The target is Exonuclease V, chloroplastic, from Pentapetalae.

Target sequence: MPENGSDRNPILVDTKTRVRDTLPAEPQSRNGRLQLMCYKYLWDTLVANSFPSGQFFDFFSLNRSYMLSKDIRERTASSGFPAKTLDDVIQYYINTCSMLPTSHDRLLLRYELQKDQSVLGEDEFAYDPDWLKRQIQSNLEFWLGEREASYTPQEERWKCRHCQFASICSGNPFPNIPRGSSSSSDHSSSSS

Starting minibinder sequence: MKKFEIKLILRDEEGVSVLAFTLYQDDDGEWFVEMFLKLPKSKPIGIELIITDENGNKETFSFK

All structures and binding effects described here are computed predictions, not measurements.

## Candidate 1: Phe21 to Ile

Phe21, on the binder's second strand, rests against the target's helical residues Trp43 and Leu46. Bottom line on changing it to Ile: predicted binding is about the same, and the starting design remains the incumbent, the best so far.

Ile21 still meets Trp43 but no longer reaches Leu46, and the backbone of binder Lys64 loses its hydrogen bond to target Tyr66. An aromatic ring seems dispensable at position 21.

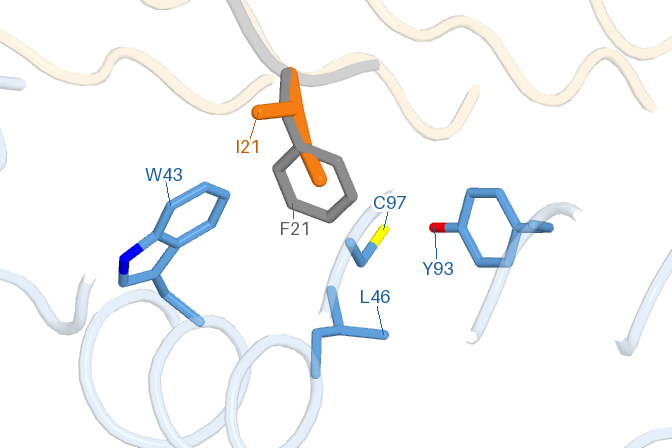
Phe21 to Ile, with the old side chain in gray, the new one in orange, and target Trp43, Leu46, Tyr93 and Cys97 in blue. Here and below, any dashes link polar atoms that lie close in one sampled model; the description keeps to bonds found in a majority of the models.

## Candidate 2: Val33 to Ile

Val33, on the binder's third strand, forms backbone hydrogen bonds with target Ile11 and Val13 and touches Pro10, Leu12 and Trp43. The predicted effect of Val33 to Ile on binding is positive, and this candidate becomes the incumbent.

Ile33 keeps those contacts and adds target Ser103, while binder Phe61 picks up target Val89. The extra carbon probably fills spare room while preserving the branched shape that suits a strand.

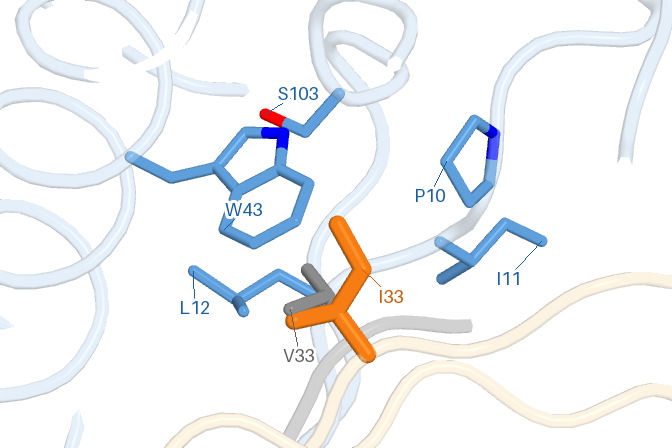
Val33 to Ile, beside target Pro10, Ile11, Leu12, Trp43 and Ser103.

## Candidate 3: Ser62 to Leu

Ser62, on the binder's fifth strand, only grazes target Ile72. Assuming the binder acquires Leu here, the complex is expected to be about as stable as before, so the incumbent stays.

Leu62 makes the same glancing contact. A larger hydrophobic side chain probably offers little when it finds so little surface to cover.

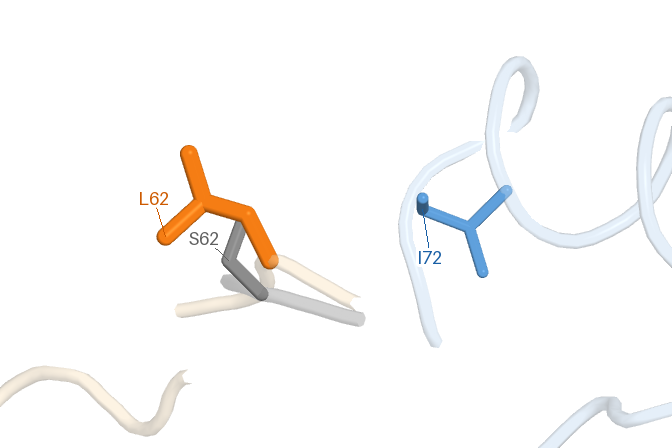
Ser62 to Leu, shown with target Ile72.

## Candidate 4: Phe32 to Val

On the binder's third strand, Phe32 lies across target Ile11 and Val13. Phe32 to Val in the binder weakens predicted binding to the target and is not kept.

Val32 touches only Val13, and binder Glu59 loses its hydrogen bond to target Tyr92. Valine is well suited to strands, but it appears too short to span both target side chains.

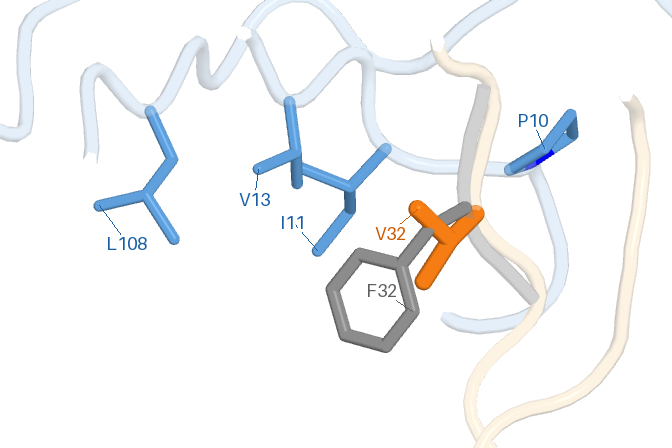
Phe32 to Val, with target Pro10, Ile11, Val13 and Leu108.

## Candidate 5: Leu37 to Gly

Farther along the same binder strand, Leu37 brushes target Tyr39. With Gly introduced, the binder's predicted affinity falls sharply, and the incumbent stands.

The candidate cannot be placed reliably on the target, so its contacts are unknown. Losing such a light touch hardly explains the drop. Glycine's flexibility may instead destabilize the strand that pairs with the target.

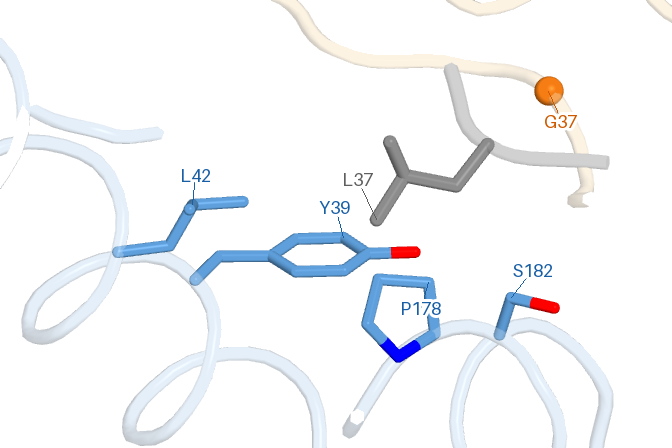
Leu37 to Gly, with the candidate laid onto the incumbent's pose near target Tyr39, Leu42, Pro178 and Ser182.

## Candidate 6: Phe4 to Leu and Leu10 to Val

Both positions are on the binder's first strand, where Phe4 skims target Met1 and Leu10 sits against target Phe60. Bottom line on the pair: poorer predicted binding, so neither mutation is carried forward.

Neither new residue holds a consistent target contact, and the binder shifts position. Smaller side chains may leave this strand short of the target surface, though the two effects cannot be separated.

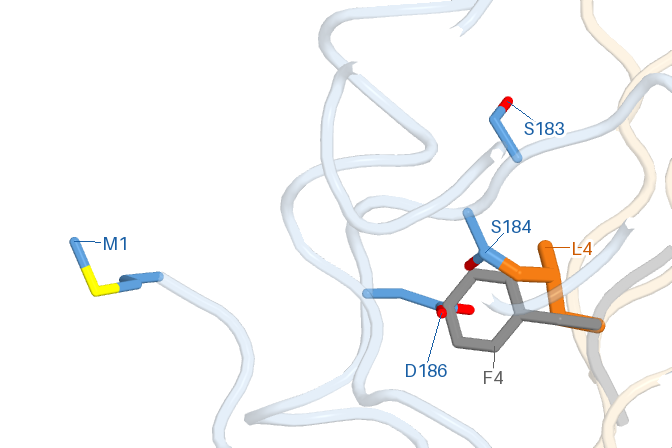
Phe4 to Leu, with target Met1, Ser183, Ser184 and Asp186.

## Candidate 7: Glu59 to Ala

Glu59, on the binder's fifth strand, hydrogen-bonds to target Tyr92. The modelled effect of Glu59 to Ala on binding is negative, and the incumbent keeps its glutamate.

Ala59 has no lasting contact with the target, and binder Glu30 also comes away from target Ile11. The likely cost is the hydrogen bond, since a methyl group cannot replace a carboxylate as the partner of a tyrosine hydroxyl.

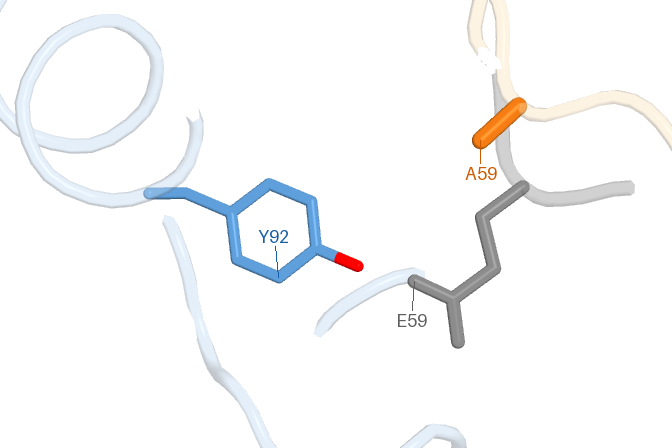
Glu59 to Ala, shown with target Tyr92.

## Candidate 8: Met35 to Leu and Leu49 to Arg

Met35, on the binder's third strand, nestles among target Leu12, Tyr39 and Leu42. Leu49, on its fourth, meets target Val89 and Tyr93. Assuming the binder acquires both mutations, the complex is predicted to be far less stable, and the pair is dropped.

No trustworthy binding arrangement emerges. Forcing a charged arginine into a hydrophobic contact is a plausible cause, but a branched leucine may also fit poorly where methionine did.

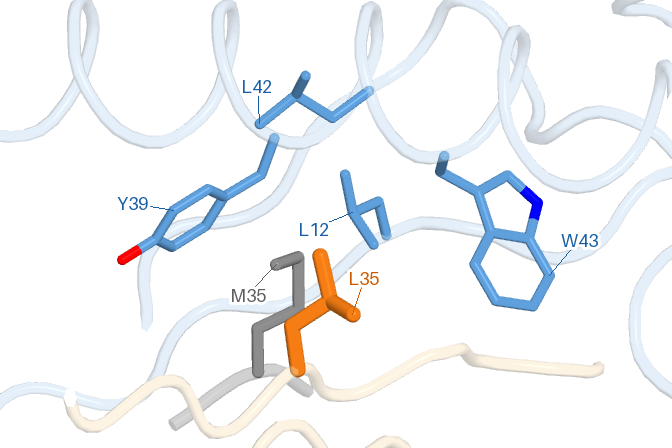
Met35 to Leu, with target Leu12, Tyr39, Leu42 and Trp43.

## Candidate 9: Leu39 to Lys

Leu39 sits in a binder loop and has no persistent target contact. Leu39 to Lys in the binder leaves predicted binding essentially as it is, and the incumbent is unchanged.

Lys39 finds no regular partner either. The side chain probably faces solvent, where a charge is easy to accommodate.

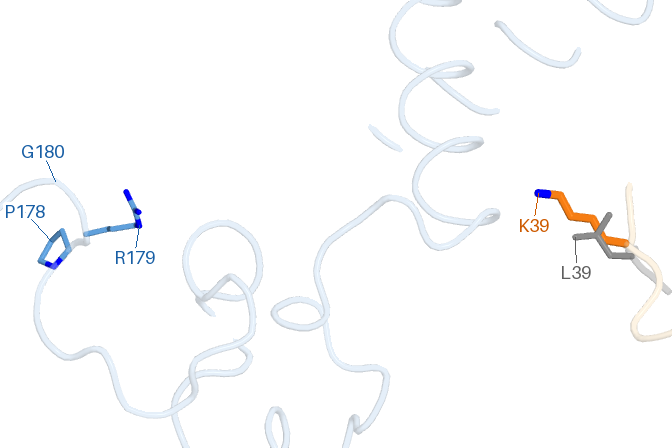
Leu39 to Lys, with target Pro178, Arg179 and Gly180.

## Candidate 10: Phe61 to Gln

Phe61, on the binder's fifth strand, presses against the target's helical residues Thr76, Val89 and Tyr92. With Gln in its place, computed affinity falls steeply, so Phe61 stays.

The modelled placement is too uncertain to show new contacts. The ring likely acts as a hydrophobic anchor, a job that a flexible, polar amide does poorly.

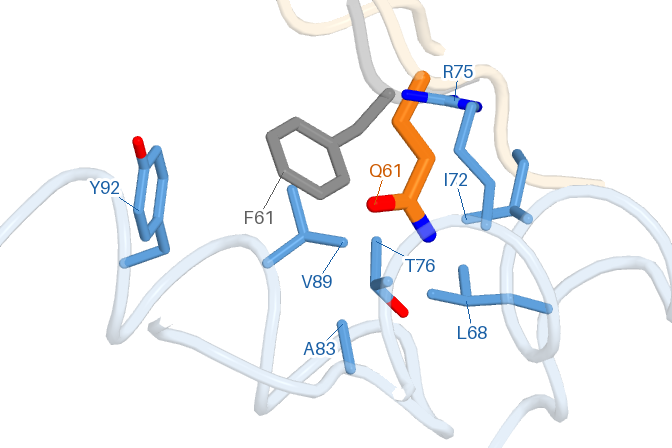
Phe61 to Gln, with the candidate laid onto the incumbent's pose among target residues including Thr76, Ala83, Val89 and Tyr92.

## Candidate 11: Lys2 to Trp and Leu37 to Tyr

Lys2, in a loop at the start of the binder, has no settled target contact, while binder Leu37 lightly touches target Tyr39. Bottom line on these mutations: much poorer predicted binding, and both are discarded.

Trp2 does not engage the target consistently. Tyr37 hydrogen-bonds to target Gln35 and Tyr39 and leans on the latter. These added contacts do not explain the decline, and either mutation could be responsible.

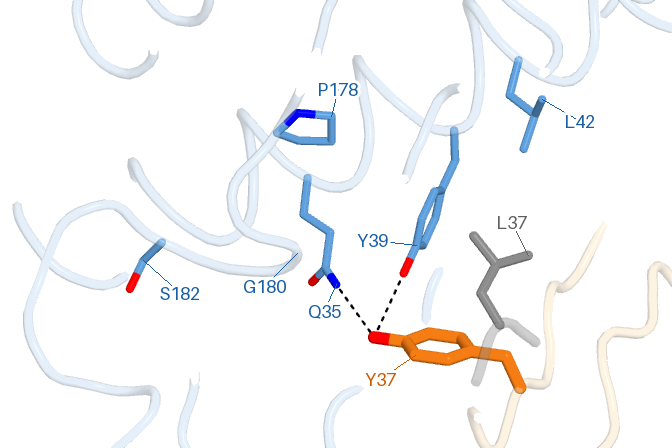
Leu37 to Tyr, with target residues including Gln35, Tyr39 and Leu42.

## Candidate 12: Ile47 to Gln and Glu59 to Phe

Ile47, on the binder's fourth strand, contacts target Phe56 and Leu86, and binder Glu59 supplies the hydrogen bond to target Tyr92. The predicted effect of the pair on binding is strongly negative, leaving the incumbent in place.

The candidate has no dependable position on the target. Both mutations could contribute: one puts a polar group against a hydrophobic patch, and the other removes the carboxylate, as Glu59 to Ala does.

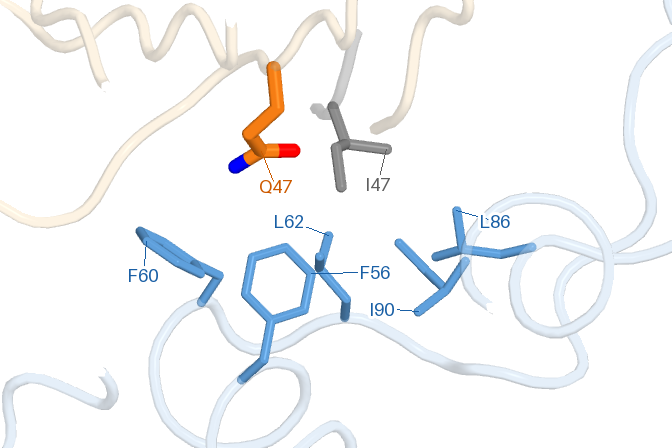
Ile47 to Gln, with target Phe56, Phe60, Leu62, Leu86 and Ile90.

## Candidate 13: Glu30 to Ala

Glu30, on the binder's third strand, touches target Ile11 and forms a salt bridge with target Arg106. Assuming the binder acquires Ala here, the modelled complex is about as stable as before. The mutation is not adopted.

Ala30 maintains neither contact. The salt bridge may be worth little because water competes for exposed charges.

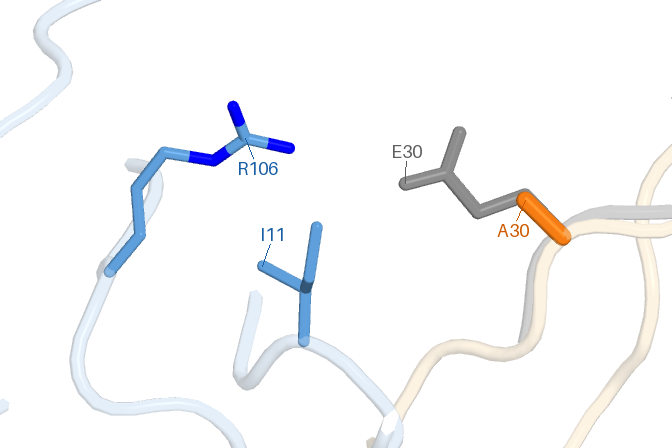
Glu30 to Ala, with target Ile11 and Arg106.

## Candidate 14: Ile47 to Leu and Phe63 to Asp

Binder Ile47 lies against target Phe56 and Leu86, while Phe63, in the binder's terminal loop, meets target Tyr66 and Leu86. Together, the mutations strengthen predicted binding to the target, giving a new incumbent.

Leu47 keeps its predecessor's partners and adds target Ile90, whereas Asp63 retains only Tyr66. Binder Leu10 also gains target Phe56, and binder Phe61 gains target Ala83. Leucine may fit the hydrophobic patch better, and aspartate may suit an exposed chain end, but neither can be credited alone.

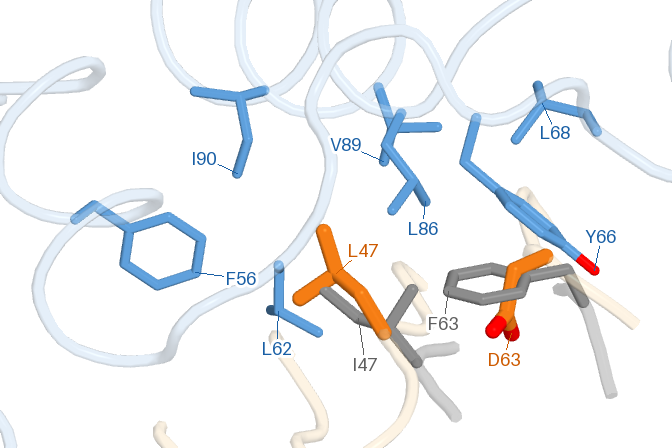
Ile47 to Leu and Phe63 to Asp, with target residues including Phe56, Tyr66, Leu86 and Ile90.

## Candidate 15: Phe21 to Met

In the current incumbent, Phe21 touches target Trp43, Cys97 and Leu100. With Met introduced, the binder's predicted affinity rises, and this candidate takes over as incumbent.

Met21 keeps Trp43 and Cys97 and trades Leu100 for target Leu46. Binder Ile6 gains target Cys97, binder Leu23 gains target Pro101, and the backbone of binder Leu37 hydrogen-bonds to target Tyr39. Meanwhile, binder Glu30 leaves target Ile11, and binder Glu34 loses its hydrogen bond to target Thr15.

Methionine may combine more reach than isoleucine with more flexibility than phenylalanine, letting its neighbours settle. The isoleucine comparison is indirect, however, because it comes from an earlier design.

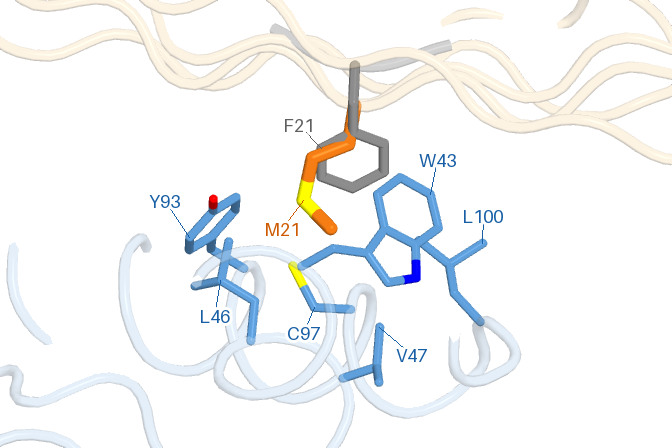
Phe21 to Met, with target Trp43, Leu46, Val47, Tyr93, Cys97 and Leu100.

## Candidate 16: Leu39 to Pro

The binder's loop residue Leu39 still lacks a regular target partner. Bottom line on changing it to Pro: far poorer predicted binding, so the incumbent holds.

Pro39 touches target Gln35, and the binder moves on the target. Binder Met21 gains target Tyr93, but binder Phe4 loses target Thr96 and Leu100, and binder Ile6 loses target Cys97. Since lysine is tolerated here, proline's constrained backbone is a likelier cause than the loss of leucine.

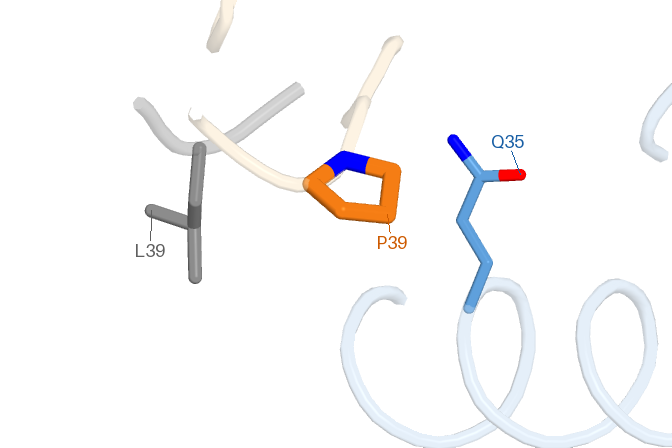
Leu39 to Pro, with the incumbent laid onto the new pose beside target Gln35.

## What this target wants

The best design overall is candidate 15, which carries Phe21 to Met, Val33 to Ile, Ile47 to Leu and Phe63 to Asp. Its predicted binding is far better than the starting design's, and its interface is modelled with confidence.

Final sequence: MKKFEIKLILRDEEGVSVLAMTLYQDDDGEWFIEMFLKLPKSKPIGLELIITDENGNKETFSDK

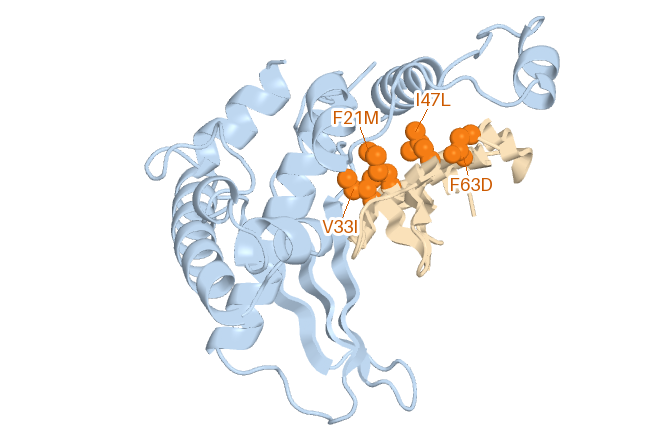
The whole final complex, with the target in pale blue, the binder in pale orange and the side chains that differ from the start as orange spheres.

The predictions favor a binder that pairs a strand with the target's own and covers the neighbouring helices with hydrophobic side chains. Binder Trp31 and Ile33 make the backbone hydrogen bonds to the target's Ile11 to Val13 stretch. Along that binder strand, reach seems to help: Phe does better than Val at position 32, and Ile better than Val at 33.

Against the helices, the predictions favor a flexible Met21 beside target Trp43, an aromatic Phe61 against target Val89 and Tyr92, and Glu59 as a hydrogen-bond partner for that tyrosine. They also favor an aliphatic Leu47 on target Leu86 and Ile90, at least in combination with binder Asp63. Binder Phe4, Leu10, Met35 and Leu49 extend the hydrophobic surface, though the evidence for keeping them comes from paired mutations.

Binder positions 30, 39 and 62 each tolerate a substitution without a clear gain. The predictions argue against putting polar or charged groups into the central hydrophobic contacts, shrinking the first strand's side chains at 4 and 10 together, and placing glycine at 37 or proline at 39, where the backbone appears to matter even though target contact is light or absent.